Biochemist: What surface does this nanobody cover on its target, the Flavobacteriales arsenate reductase (glutaredoxin)?

The target sequence is: MIQIYHNPKCSKSRCALEHLKNTDKEYEVIDYLKKGVTTDELKSLLNKLQMQPIDLVRTKEAIWKELYQGKTLTDEEVIAAMVAHPQLIQRPIVVEGDKARIER

The starting nanobody is: QVQLQESGGGLVQPGGSLRLSCIASGRTSDLINVGWFRQVPGKERTFVSGIHLARDITYYVNSVKGRFTISRDRAKNTVYLQMNSLKPEDTAVYYCAATDGGFDDAYWGQGTQVTVSS

Folding the sequences together gives this model.
């Protein structure tokens, strides 16, 4: 089962979804912007992506600049920011088994 | 697709209060966050406050915490910004922004002027 953390407004996310639709593999679309992600989900994603928390943040997002930029944050605080504000999470994220990637 | 109409701006003395309204119309069911931004002439718009519509989670820049309250009326498709204890530095054009993703791709209202002066 493939999972895609999808934003329909994002062209890269739409492209990744179209690719999945053209395969024979089963997939699930995760509406993370509405539902959010839990701390445990985000830690699992970061582990599968092999990324540090700060590297998953969309730093161009206005609320990152206004609420967090210029502060020294621990990894836990960066994770908490993305849990509180799902729009901060880079997308799309495709998860397949124990691996994940960001489609760029 | 989404149209936003702000209202409620005006002239007020320091220490006074105003309530801004943002009415959303059109294709609003996919909206995720609504926020308020403000702009002083010659500067970029800056974030003030936001609300995640599905989770009812509110958030604020530090300079307005405890003074401003964002809220919404789901039935009216309206988001409010209650602004109390207003200071001259709150003087700006206030814009409503709504997004189905992040504020980097938001729909914007026309703005409403808030002026705080003696």

Structural biologist: It covers a patch of helices and loops where charged side chains mix with hydrophobic ones. The structures and binding effects we discuss all come from prediction, not measurement. Numbering is sequential along each chain, with no antibody scheme.

Biochemist: True or false: the p.Arg55Leu/p.Asp104Trp variant would outperform the starting design in binding.

Structural biologist: False, it is predicted to underperform badly. Originally, Arg55 in the binder's CDR2 hydrogen-bonds to the backbone of target Val83, and Asp104 in CDR3 forms a salt bridge with target Arg58. The variant has no reliable pose. Hydrophobic replacements probably forfeit both links, but I can't apportion the blame.

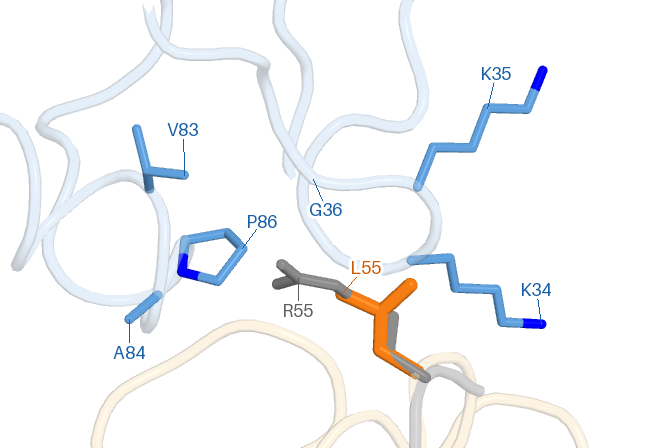
p.Arg55Leu is overlaid on the earlier pose near target Val83 and Ala84, with the old side chain gray, the new one orange and target residues blue. In every panel, a dashed line is a polar contact in that particular model; the text follows the consensus of the predictions, so the two can differ.

Biochemist: Assume p.Ser29Pro/p.Leu31Gly were introduced. Is binding predicted to drop?

Structural biologist: Yes, it's predicted to drop. In CDR1, Ser29 grazes target Lys34, while proline grazes target Lys9; position 31 makes no lasting contact either way. Binder Ala54 and Arg55 actually gain contacts, so contacts don't explain the decline. Rigid proline and flexible glycine may alter the loop's preferred shape.

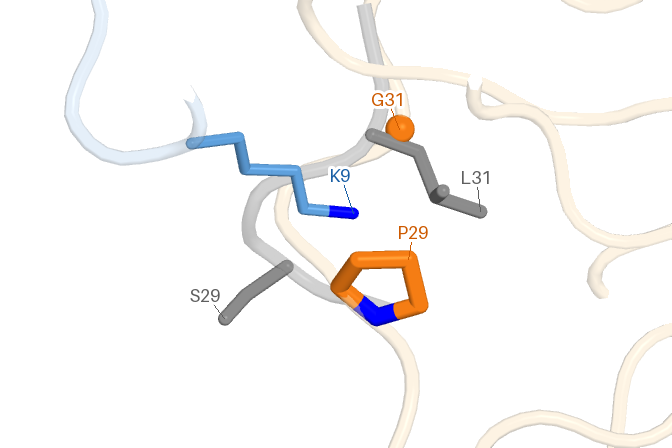
p.Ser29Pro/p.Leu31Gly is shown with target Lys9, the old binder overlaid on the new pose.

Biochemist: Should I expect p.Asp100Glu to leave binding intact, or change it?

Structural biologist: Change it, for the better, the prediction says. This CDR3 residue rests against target Lys9 before and after, while binder Arg55 gains a hydrogen bond to the backbone of target Ala84. Glutamate keeps the charge and adds reach, which may suit the lysine. This variant becomes the current lead.

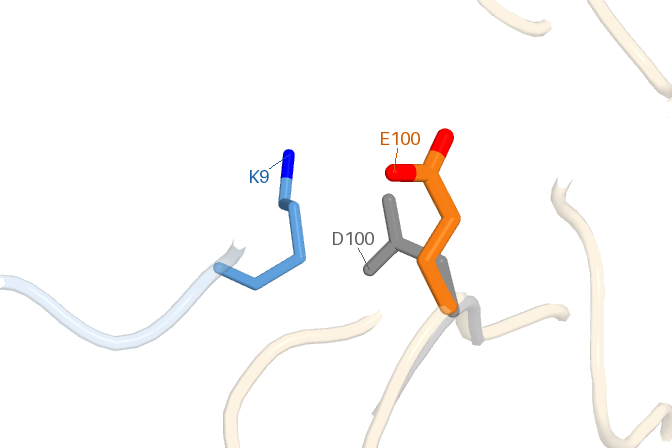
p.Asp100Glu is shown beside target Lys9.

Biochemist: With p.Asp104Phe added, does it still hold onto the target as well?

Structural biologist: No, it's predicted to hold on far less well. In the current lead, binder Asp104 pairs with target Arg58 and Lys60, though it also lies near the like-charged target Glu61. With phenylalanine, no convincing pose emerges. I infer that the salt bridges outweigh the repulsion, or that the ring doesn't fit.

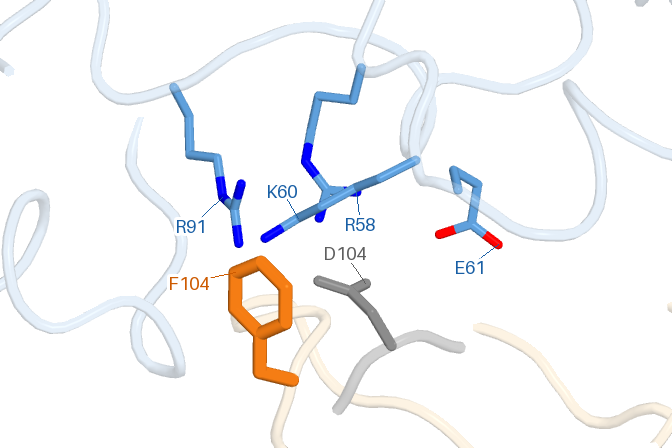
p.Asp104Phe is overlaid on the earlier pose near target Arg58, Lys60 and Glu61.

Biochemist: Would you expect p.His52Asn/p.Gly102Tyr to destabilise the complex?

Structural biologist: Yes, severe destabilisation is predicted, and the binder's placement becomes uncertain. His52 in CDR2 hydrogen-bonds to the backbone of target Leu33 and leans on target Lys34. Gly102 in CDR3 skims target Arg58, Glu61 and Gln87. Asparagine may fall short of that backbone, or tyrosine may crowd a tight space.

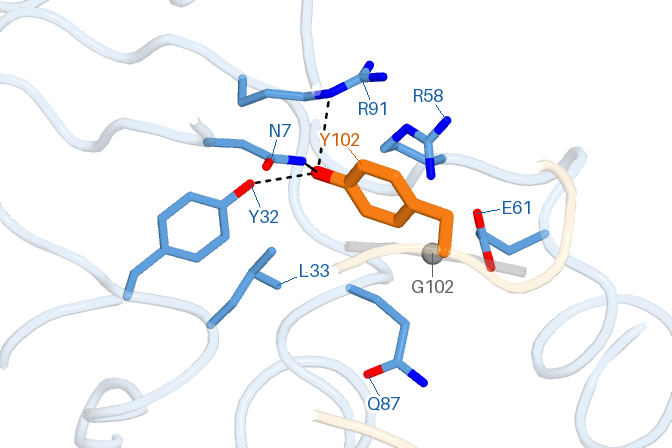
p.Gly102Tyr is shown among target Arg58, Glu61, Gln87 and Arg91.

Biochemist: True or false: p.Tyr59Glu/p.Asp104Gly would outperform the current lead.

Structural biologist: False, predicted binding is far worse, with no dependable pose. Tyr59 in CDR2 lies against target Ile63, Leu67 and His85, a largely nonpolar spot that probably suits glutamate poorly. Glycine also removes the carboxylate that binder Asp104 offers target Arg58 and Lys60. Either change could be responsible.

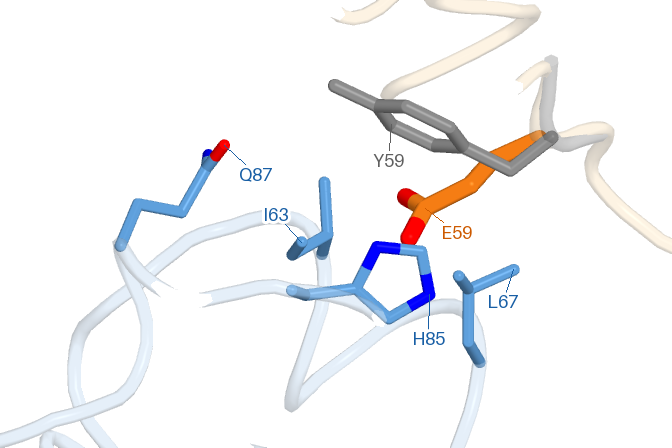
p.Tyr59Glu is overlaid on the earlier pose near target Ile63, Leu67 and His85.

Biochemist: Assume p.Phe103Asn were introduced. Is binding predicted to drop?

Structural biologist: Yes, it's predicted to drop steeply. Phe103 in CDR3 sits against target Ile63, and its backbone hydrogen-bonds to target Glu61. The variant can't be placed reliably. Asparagine retains the backbone groups, so losing the hydrophobic ring is the likelier cause.

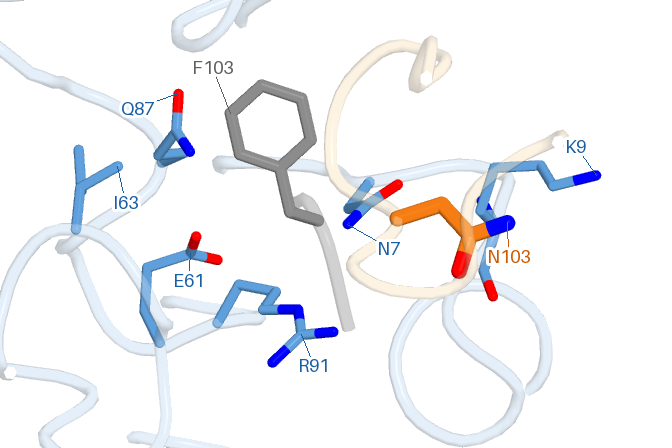
p.Phe103Asn is overlaid on the earlier pose near target Glu61, Ile63 and Gln87.

Biochemist: Should I expect p.Phe103Trp to leave binding intact, or change it?

Structural biologist: Change it, much for the worse, according to the prediction. Phenylalanine's fit against target Ile63 gives way to an uncertain pose here too. Aromatic character alone apparently isn't enough, and the larger indole may not fit the available space.

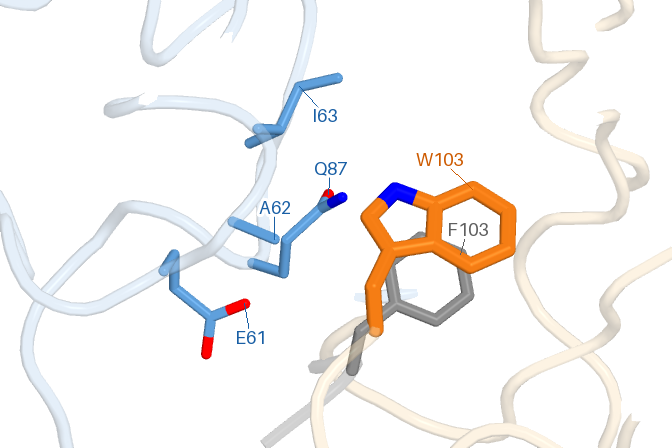
p.Phe103Trp is shown with target Glu61, Ala62, Ile63 and Gln87.

Biochemist: Does the p.Arg55Tyr/p.Asp105Asn variant still hold on as well as the current lead?

Structural biologist: No, its modelled hold is far weaker, with no settled pose. Binder Arg55 hydrogen-bonds to the backbone of target Val83 and Ala84 and rests on Pro86, whereas Asp105 in CDR3 only brushes target Lys9. I suspect the arginine's loss, since tyrosine can't match its spread of hydrogen-bond donors, but the mutations aren't separated.

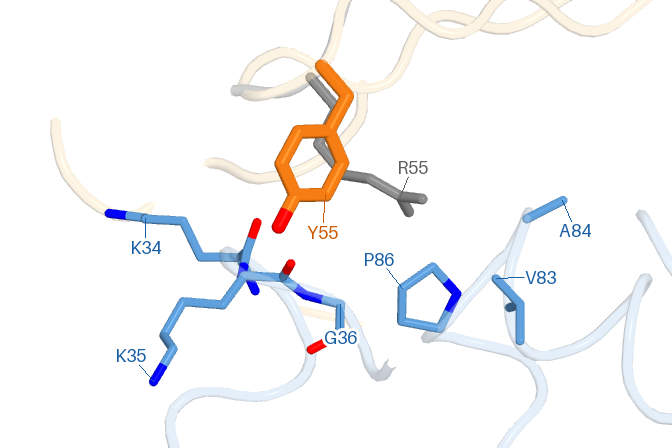
p.Arg55Tyr is overlaid on the earlier pose near target Val83, Ala84 and Pro86.

Biochemist: Would you expect p.Asn33Glu/p.Thr99Ser to destabilise the complex?

Structural biologist: Yes, it's predicted to be much less stable. Position 33 in CDR1 keeps its hydrogen bond to target Gln87, and position 99 in CDR3 has no persistent contact either way. Binder Ser29 and Gly101 gain backbone hydrogen bonds to target Lys34 and Arg91, respectively, and binder Asp30 pairs with target Lys9. However, binder Phe47 loses target Ile63, and binder Arg55 loses target Ala84 and Pro86. The longer glutamate may shift the binder, costing more than it gains.

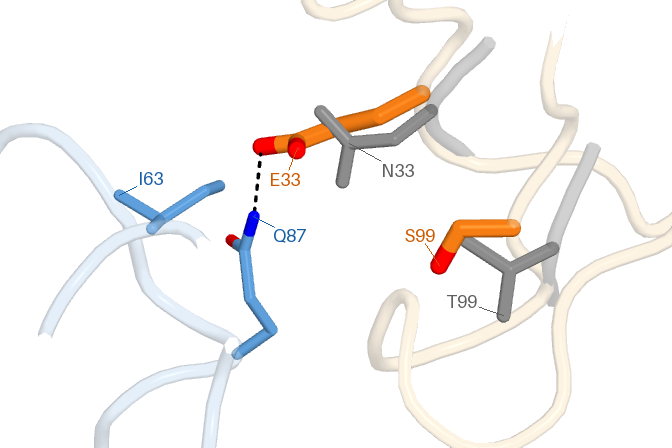
p.Asn33Glu/p.Thr99Ser is shown with target Ile63 and Gln87.

Biochemist: True or false: p.Asp30Ser/p.Asn33Asp would outperform the current lead.

Structural biologist: True, it's predicted to bind better, and both CDR1 mutations carry forward. Position 30 has no lasting contact before or after, and position 33 trades its hydrogen bond to target Gln87 for a light touch. The gains lie elsewhere: the backbones of binder Ser29, Gly101 and Phe103 hydrogen-bond to target Lys34, Arg91 and Gln87, respectively, without the previous variant's losses. Aspartate's shorter length may help the loops settle, though neither mutation can take sole credit.

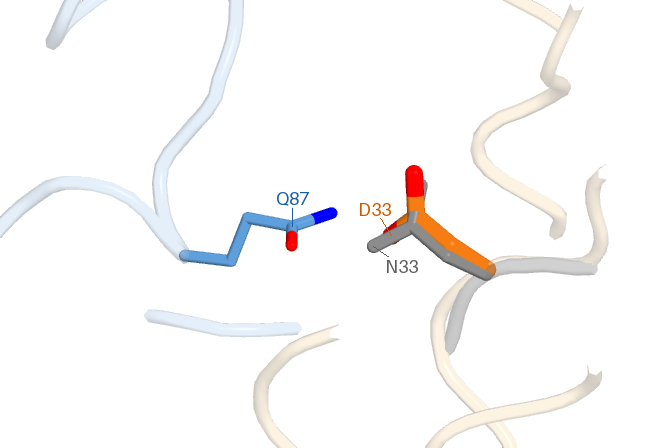
p.Asn33Asp is shown beside target Gln87.

Biochemist: Assume p.Ala54Leu/p.Arg55Tyr were introduced. Is binding predicted to drop?

Structural biologist: Yes, a large drop is predicted, leaving no trustworthy pose. In the current lead, Ala54 of CDR2 nestles against target Lys34, where leucine may be too bulky. Replacing binder Arg55 also removes the group that bonds to the backbone of target Val83 and Ala84.

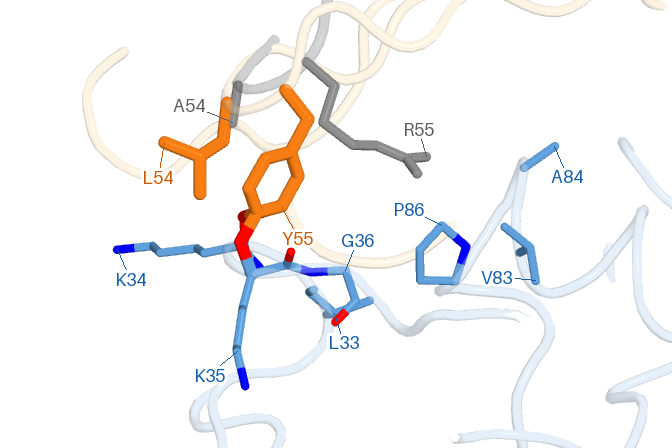
p.Ala54Leu/p.Arg55Tyr is shown with target Lys34, Val83, Ala84 and Pro86.

Biochemist: Should I expect p.Tyr59Leu to leave binding intact, or change it?

Structural biologist: The predicted change is for the worse. Leucine keeps tyrosine's contacts with target Ile63 and His85, and both it and binder Phe47 pick up target Leu67. But binder Ser29 loses its hydrogen bond to target Lys34, binder Ala54 stops packing there, and binder Arg55 leaves target Pro86. The tyrosine ring may help seat the whole binder.

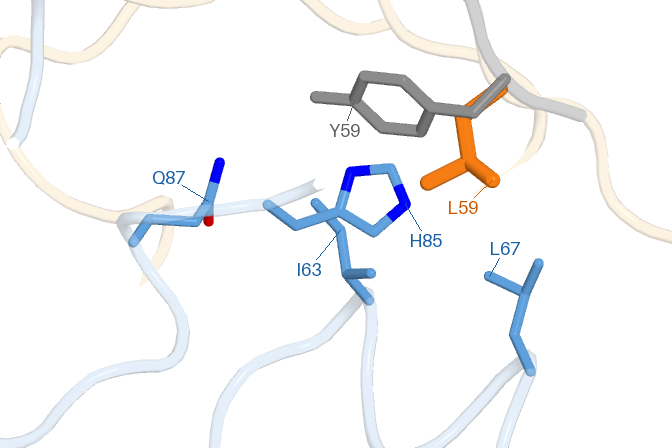
p.Tyr59Leu is shown with target Ile63, Leu67 and His85.

Biochemist: Does the p.Leu31Tyr/p.Arg55Tyr variant still hold on as well as the current lead?

Structural biologist: No, it's expected to hold on far less well, and its pose is unresolved. Binder Leu31 only grazes target Lys34, while binder Arg55 engages target Val83, Ala84 and Pro86. Suspicion again falls on losing arginine, although added bulk in CDR1 could contribute.

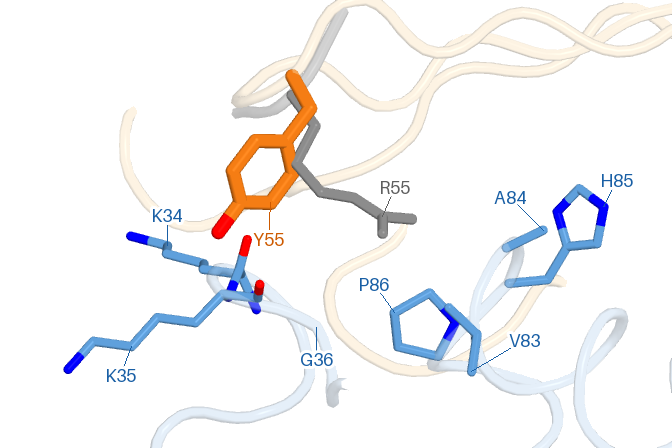
p.Arg55Tyr is overlaid on the earlier pose beside target Val83, Ala84, His85 and Pro86.

Biochemist: Would you expect p.Ala54Asp to destabilise the complex?

Structural biologist: No, predicted stability stays about the same, and the current lead stands. Aspartate keeps alanine's contact with target Lys34 and adds a salt bridge to it. The cost of stripping water from both charges may cancel their attraction.

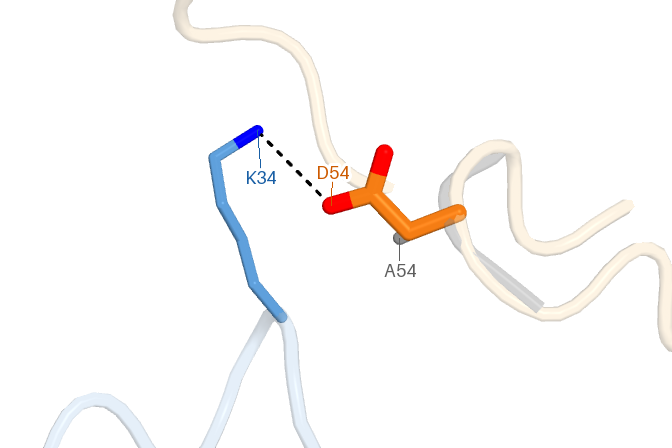
p.Ala54Asp is shown beside target Lys34.

Biochemist: True or false: p.Tyr59Thr/p.Phe103Val would outperform the current lead.

Structural biologist: False, computed binding is far poorer, with no credible pose. Binder Tyr59 covers target Ile63 and His85, while binder Phe103 covers target Ile63 and Gln87 and bonds through its backbone to target Glu61 and Gln87. Small, branched side chains probably can't fill the space those rings leave.

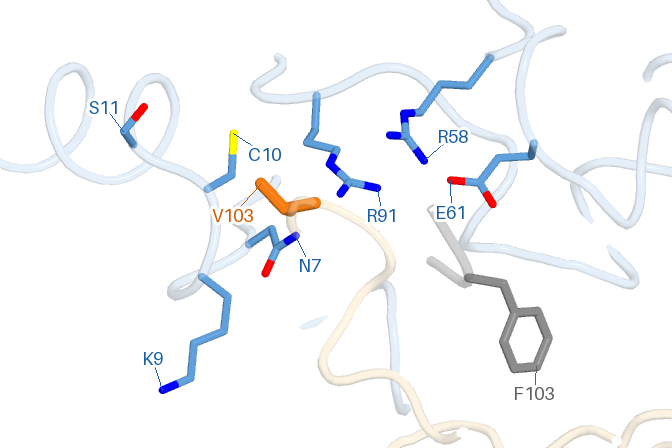
p.Phe103Val is overlaid on the earlier pose with target Lys9, Arg58, Glu61 and Arg91.

Biochemist: Which design is best overall?

Structural biologist: The p.Asp30Ser/p.Asn33Asp/p.Asp100Glu variant. It's predicted to bind far better than the start, with a confidently modelled interface in which binder Glu100 forms a salt bridge with target Lys9.

Its sequence is: QVQLQESGGGLVQPGGSLRLSCIASGRTSSLIDVGWFRQVPGKERTFVSGIHLARDITYYVNSVKGRFTISRDRAKNTVYLQMNSLKPEDTAVYYCAATEGGFDDAYWGQGTQVTVSS

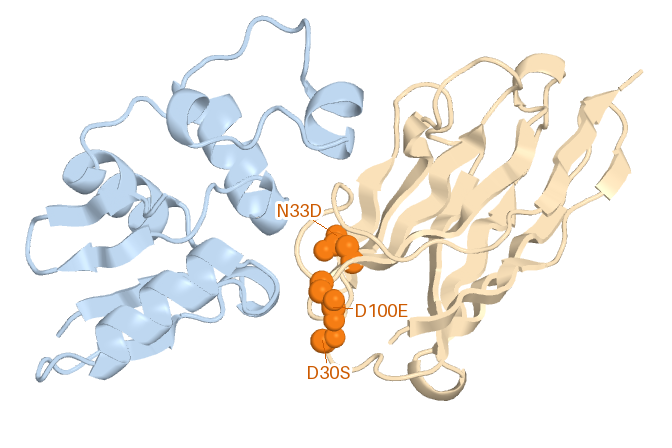
The whole final complex is shown with the target pale blue, the binder pale orange and side chains that differ from the start as orange spheres.

Biochemist: So what does this target want from a binder?

Structural biologist: The predictions favor well-fitted rings around target Ile63: phenylalanine at binder position 103 and tyrosine at 59. Framework Phe37 and Phe47 and CDR1 Ile32 add packing, though no variant probes them.

Around those rings, the predictions favor binder Glu100 facing target Lys9 and binder Asp104 facing target Arg58. They also favor keeping binder Arg55 and His52 for hydrogen bonds to the target backbone, keeping Gly102 small, and combining Ser30 with Asp33, although that evidence comes only from paired mutations.

They argue against shrinking the rings at binder positions 59 and 103, enlarging the one at 103, trading Arg55 or Asp104 for uncharged side chains, or combining Pro29 with Gly31. Binder position 54 accepts alanine or aspartate, so an extra salt bridge need not improve predicted binding. New contacts seem to pay only when the existing packing and backbone bonds survive.